Substitutions in a nanobody directed at a 3D domain-containing protein

The surface covered by the nanobody combined a short helix, neighboring strands and several loops of the target, a 3D domain-containing protein from Negativicutes. No binding was measured, and every structure and effect described here is a computed prediction.

Target sequence: MKQILKHGIMMAVFFQLLNCSAYTHTGNPTASGVYPTEGMAASDHLPFGSVVTLPDGRELVVTDRFGGGYSDRLDIFMDSVSDCWEFGRQWLKCRVVTPNA

Starting nanobody sequence: QVQLVESGGGLVQTGGSLRLSCAASGRTFSDLDMGWFRQAPGKEREFVSSISKDGGSTFYANSVKGRFTISRDNAKNTVYLQMNSLKAEDTAVYYCAAALWVVTGSRLRISDFYWGQGTQVTVSS

Predicted starting complex, target first:
């Protein structure tokens, strides 16, 4: 695990093997009126604002939780149901940058 | 846990037809969205078609639209892929897939995903 300092905050940098899946929106906003957008991901174990880089170079920001208490899952926002099917579920070695509180 | 078993693959001439079947067991089939993927040698696995758990929504890759038809029979726990007007580029191992889709807040997500073992389809000229 490597640590770096950014804007006065210690950040942890590490790799984690994550069970990645995909999600899309329901077509309706939440009560707050916020829709998920590309570049967002859900995680139960990573702090909000953590950046996860997939092996293909795609960068995602953790903005949501599953609610299941998982320590090794990542759910990736995609624009459509067919994109979610094409992604499926796959184990990926991801680079993680997270605030080290 | 879900087990998926494909059948119906084989050798067929260009312009011909095949019907693939996928039998599911181990979970309530009517809770699962079902799909088909294919993988040609040296290529990445690609989406072919999917059908929602109630049969009300179907999706097709552009390369197969108009030629392939997905359907399901919940009484038999089986999903089908009718493949018509087959082309050489349809040659691949075809995989059945199942997904449990759940809604959490504003998110429509796959909570569980299962693969079959595959069935070979070969289209010759």
């Amino acid at each position: 695990m490597k640590q770096i300092l950014k804007h006065g905050i210690m950040m942890a940098v590490f790799f984690q093997l994550l069970n990645c899946s995909a999600y899309t929106h329901t077509g309706n906003p939440t009560a707050s009126g916020v829709y998920p957008t590309e570049g967002m991901a859900a995680s139960d174990h990573l702090p909000f604002g953590s950046v996860v880089t997939l092996p293909d170079g795609r960068e995602l920001v953790v903005t949501d939780r599953f609610g299941g208490g998982y320590s090794d899952r990542l759910d990736i926002f995609m624009d459509s149901v067919s994109d979610c099917w094409e992604f499926g579920r796959q184990w990926l070695k991801c680079r993680v940058v997270t605030p080290n509180a | 846990q879900v087990q998926l078993v494909e059948s119906g693959g084989g050798l067929v001439q260009t312009g011909g037809s095949l019907r693939l079947s996928c039998a599911a067991s181990g979970r309530t089939f009517s809770d699962l969205d079902m799909g088909w993927f294919r993988q040609a040698p040296g290529k990445e696995r690609e989406f072919v078609s999917s059908i929602s758990k109630d049969g009300g929504s179907t999706f097709y890759a552009n390369s197969v639209k108009g030629r392939f038809t997905i359907s399901r029979d919940n009484a038999k726990n089986t999903v089908y892929l009718q493949m018509n007007s087959l082309k050489a580029e349809d040659t691949a191992v075809y995989y059945c897939a199942a997904a449990l889709w759940v809604v959490t807040g504003s998110r429509l997500r796959i909570s569980d995903f299962y693969w079959g073992q595959g069935t070979q389809v070969t289209v010759s000229s």

Residues were numbered sequentially along each chain, not by an antibody convention. The starting nanobody had no reliably modelled position on the target. Each mutant was made from, and compared with, the best design up to that point, called the working design.

1. S111D, in CDR3, left predicted affinity about the same. In the mutant, D111 formed a salt bridge with target R73 and a backbone hydrogen bond to target R89. These contacts brought no clear advantage, and the substitution was not kept.

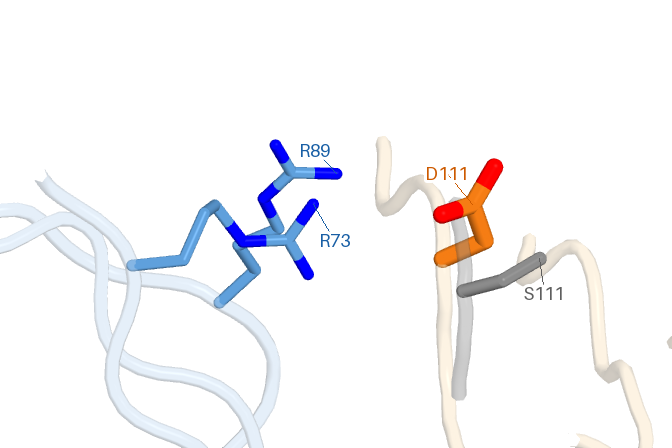
S111D with target R73 and R89, showing the old side chain in gray, the new one in orange and target residues in blue. Only one of the repeated predictions is pictured each time, with dashes for its possible hydrogen bonds; only those that persist from model to model count as bonds in the text.

2. S50T in CDR2, combined with D112Y and F113E in CDR3, was inferior by the score. Neither this mutant nor the working design could be placed reliably, so contacts offered no explanation. All three substitutions were dropped.

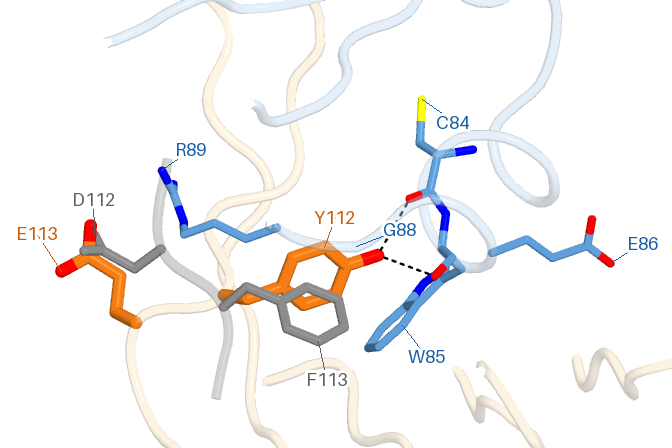
F113E and D112Y with target C84, W85, E86, G88 and R89.

3. G35S, in CDR1, was neutral by the score. Adding a small polar side chain left the binding geometry unresolved, and glycine was retained.

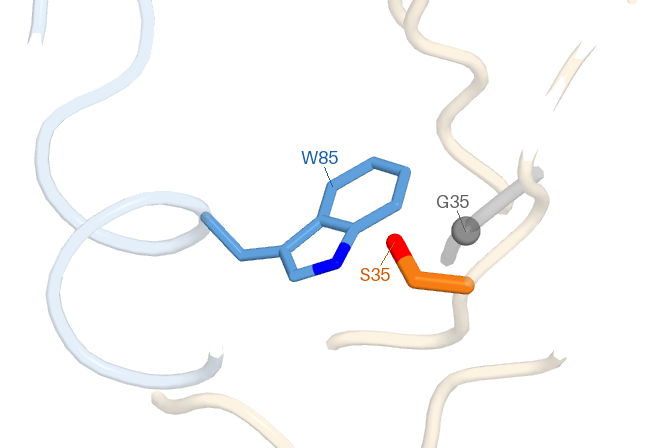
G35S with target W85.

4. S50D gave a predicted loss. It replaced a neutral hydroxyl with a charged carboxylate, but without a dependable model of the complex the cause remained uncertain. Serine stayed.

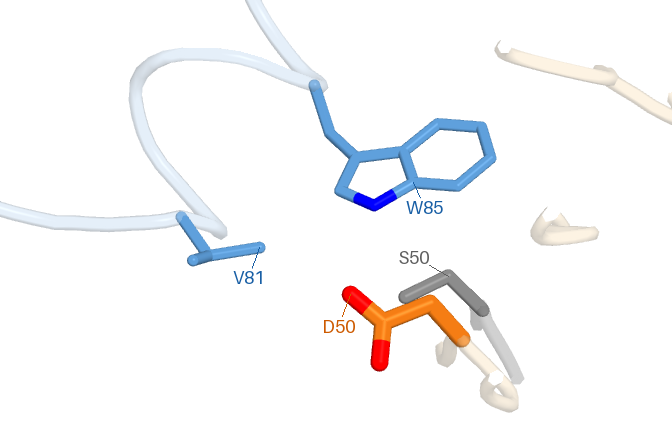
S50D with target V81 and W85.

5. G105D, in CDR3, was expected to be a stronger binder. The nanobody now took a defined position, with D105 resting against target T30 and hydrogen bonding to the backbone of target A31. Aspartate can accept hydrogen bonds and is less flexible than glycine, and either property may have helped settle CDR3 against this loop. The mutant became the working design.

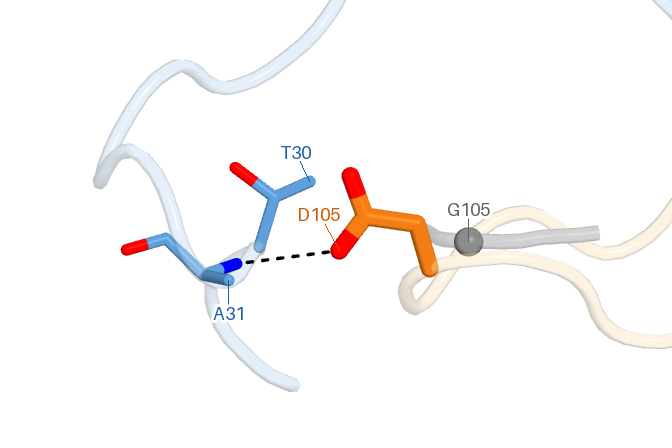
G105D with target T30 and A31.

6. With I110F, in CDR3, predicted affinity increased. Isoleucine had only grazed target S21, A22, D75 and R89. Phenylalanine lay against C84 and W85 of the target helix and made a backbone hydrogen bond to R89, while binder W101 lost contact with W85. The larger, flat ring probably filled this nonpolar site better, and it was carried forward.

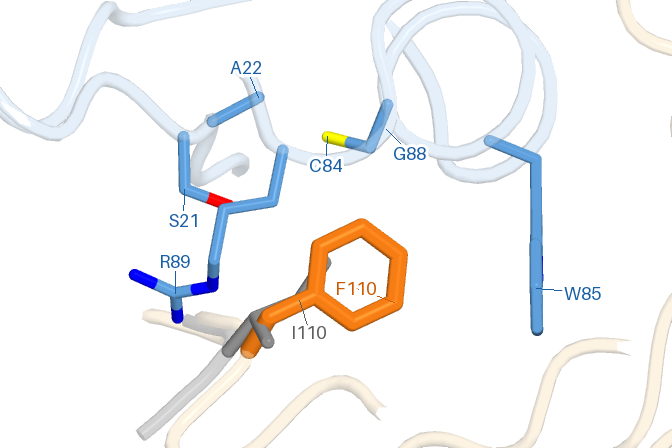
I110F with target S21, A22, C84, W85, G88 and R89.

7. W101I and F113Y, both in CDR3, together produced a predicted gain. W101 had leaned on target V81 and C84, whereas I101 made no persistent contact. Y113 preserved the phenylalanine's packing against target W85, G88 and R89 and added a hydrogen bond to the C84 backbone. Elsewhere, binder F47 reached target S82, binder A97 reached W85, and binder F110 formed a main-chain hydrogen bond with target A22. Binder D33 and F59 lost contact with W85 and S82, respectively. The interface appeared to have resettled, but neither substitution could be credited alone. Both were kept.

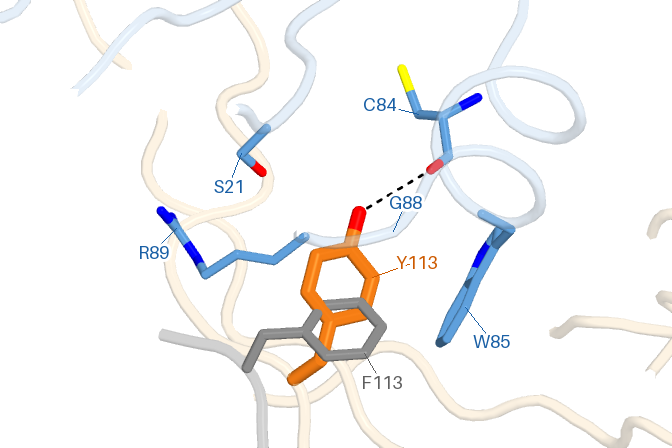
F113Y with target S21, C84, W85, G88 and R89.

8. Y113M made little difference to predicted affinity. Methionine still covered target W85 and G88 but gave up the R89 contact and the hydrogen bond to C84, while binder D33 regained W85. This suggested that a flexible nonpolar side chain could serve here and that the tyrosine hydroxyl was dispensable. The working design kept Y113.

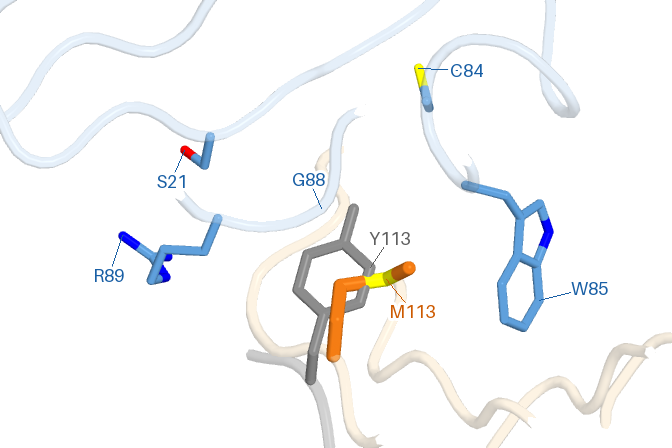
Y113M with target S21, C84, W85, G88 and R89.

9. D33M, in CDR1, was expected to be a much weaker binder. Aspartate had only brushed target W85, whereas methionine pressed against both V81 and W85, and the hydrogen bond from binder S50 to W85 disappeared. The longer side chain may have crowded the helix, so that added nonpolar contact came with a poorer overall fit. It was rejected.

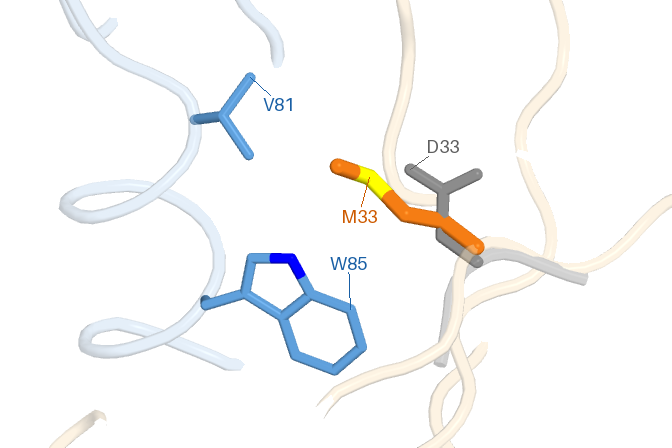
D33M with target V81 and W85.

10. The reversion F110I caused a large predicted loss. F110 had packed against target C84 and W85 while its backbone hydrogen bonded to S21 and A22. With isoleucine, the nanobody could no longer be placed reliably. Together with mutant 6, this suggested that the ring anchored CDR3 between the target's helix and strand. F110 was retained.

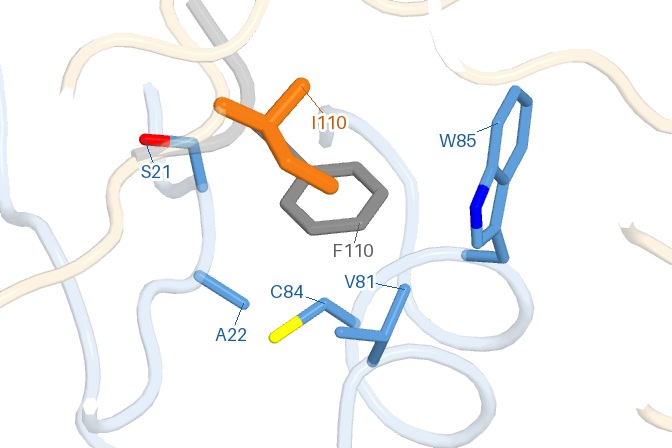
F110I with target S21, A22, V81, C84 and W85.

11. F59L, in CDR2, was about equal to the working design by the score. Leucine contacted target V81 as phenylalanine had, so an aromatic ring seemed unnecessary there. Binder F37 gained contact with target E86, and the S50 hydrogen bond to W85 was lost. Losing that bond was therefore unlikely to explain the whole drop in mutant 9. The substitution was not adopted.

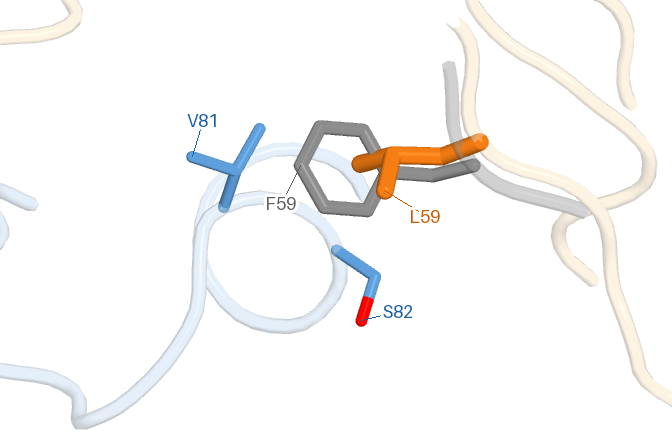
F59L with target V81 and S82.

12. D112N with Y113F was less likely to bind, by the model. Neither aspartate nor asparagine at 112 held a lasting contact. F113 still lay against target W85, G88 and R89 but lacked the hydrogen bond to C84, and binder A97 left W85. Since methionine had lost the same bond without penalty, removal of the charge at 112 may have contributed, although it was not tested alone. Both were discarded.

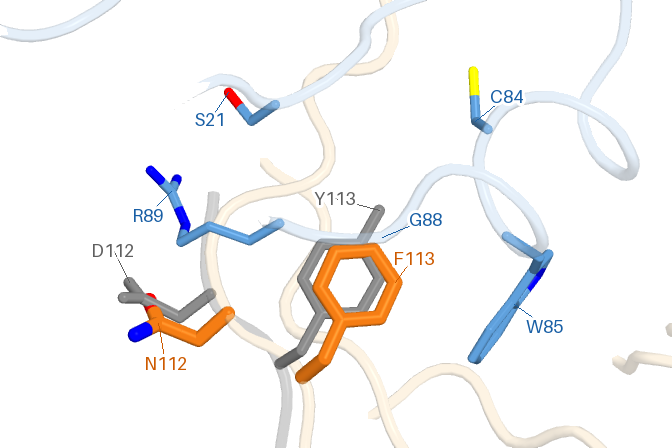
Y113F and D112N with target S21, C84, W85, G88 and R89.

13. With G35D, predicted affinity decreased sharply. Glycine had lightly touched target W85, and the mutant had no dependable binding geometry. A carboxylate so near the indole ring probably lacked room and would have been costly to bury. Serine had been neutral here, but only in a design that was already poorly placed. G35 stayed.

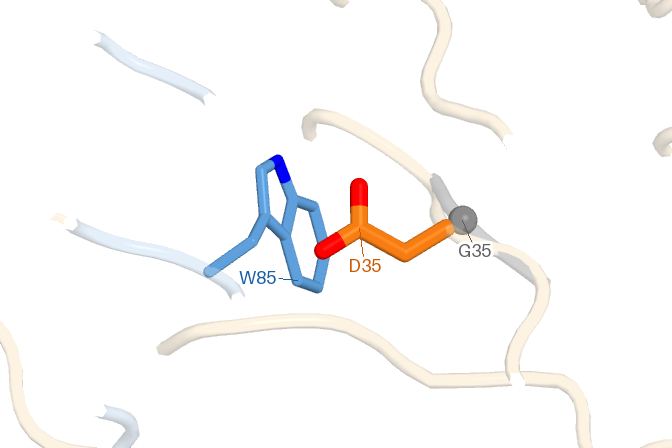
G35D, laid onto the earlier design's pose, with target W85.

14. The CDR3 combination of V103L, S111N and Y113K was far inferior by the score. Previously, V103 had skimmed target T26, the S111 backbone had bonded to R89, and Y113 had contacted C84, W85, G88 and R89. The mutant could not be positioned with confidence. Lysine may have been unfavorable beside the nonpolar W85 and positively charged R89, but the three effects were inseparable. None was kept.

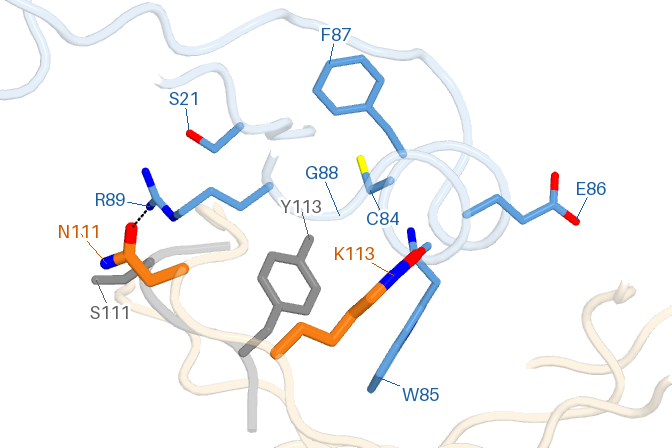
Y113K and S111N with target S21 and C84 through R89.

15. R107Y, S111G and Y113F, all in CDR3, made the nanobody more likely to bind, by the model. R107 had contacted target Y23 and formed a salt bridge with D64. Y107 gave up the bridge and lay against Y23 and P36, ring-shaped partners well suited to an aromatic side chain. G111 kept the hydrogen bond to target R89, which needed only backbone atoms. F113 stayed on W85 and G88 but lost C84 and R89. Binder D33 gained contact with W85 as binder A97 lost it, and the backbones of binder F47 and D105 bonded to target E86 and T26, respectively. The gain belonged to the set, and all three were carried forward.

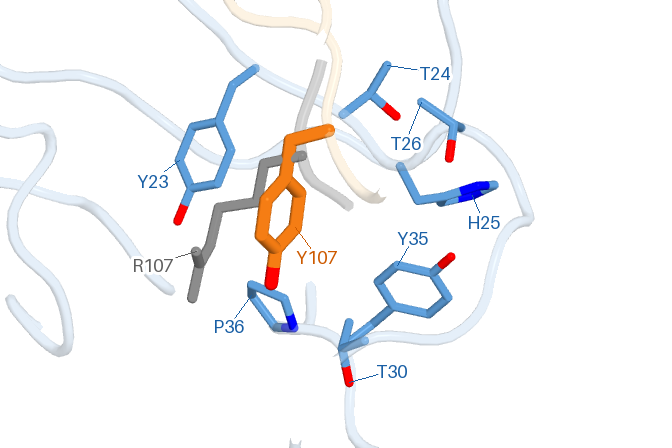
R107Y with target Y23, T24, H25, T26, T30, Y35 and P36.

16. V103D yielded a predicted gain. Valine had made no sustained contact, aspartate only grazed target T26, and binder F113 recovered its contact with target R89. These small changes did not clearly explain the result, although a charged side chain may have suited a largely exposed position. The substitution was kept.

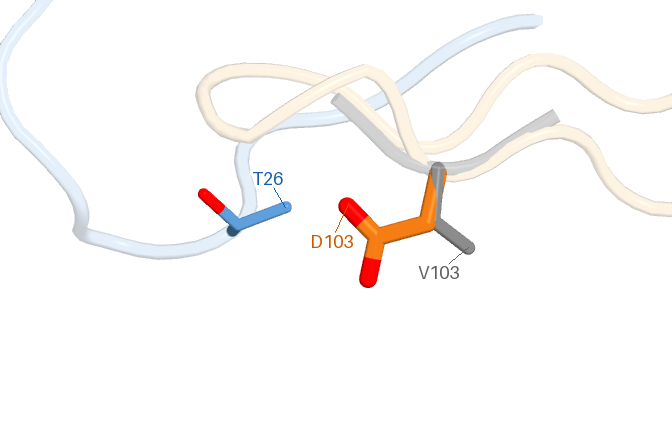
V103D with target T26.

Mutant 16 was the best design overall, far superior to the start by the score and with a confidently modelled interface. It carried W101I, V103D, G105D, R107Y, I110F and S111G, with position 113 back at phenylalanine.

Final nanobody sequence: QVQLVESGGGLVQTGGSLRLSCAASGRTFSDLDMGWFRQAPGKEREFVSSISKDGGSTFYANSVKGRFTISRDNAKNTVYLQMNSLKAEDTAVYYCAAALIVDTDSYLRFGDFYWGQGTQVTVSS

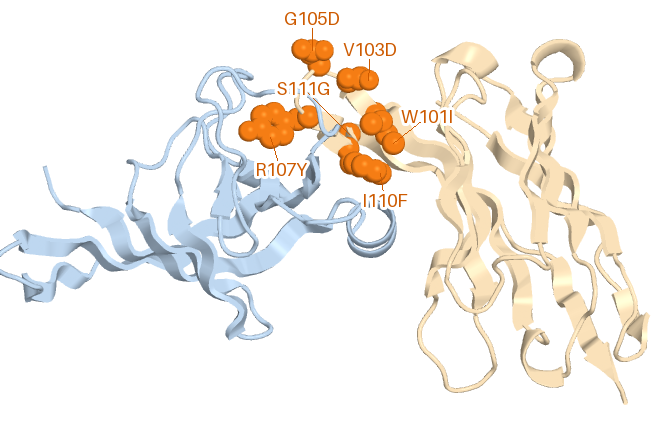
The final complex, with the target in pale blue, the binder in pale orange and side chains differing from the start as orange spheres.

The predictions favored a binder that enclosed target W85 and ran CDR3 along the neighboring strand. Binder D33, F37, F47, S50, A99, F110 and F113 surrounded W85, with the strongest evidence supporting phenylalanine at 110. Position 113 accommodated phenylalanine, tyrosine or methionine, and position 59 accepted phenylalanine or leucine against target V81. Binder L108 and F110 paired through their backbones with target T24 and A22, while D105 and S106 hydrogen bonded to the loop from T26 to P29. Aspartate was favored at 103 and 105. In the final model, binder Y107 lay against target Y23, Y35 and P36, and binder R109 and D112 formed salt bridges with target D75 and R89, respectively.

The predictions argued against isoleucine at 110, methionine at 33 and aspartate at 35 or 50, consistent with a need for small side chains where CDR1 and CDR2 met W85. Charged residues at 113 and replacements of D112 also accompanied predicted losses, although only in combination with other substitutions.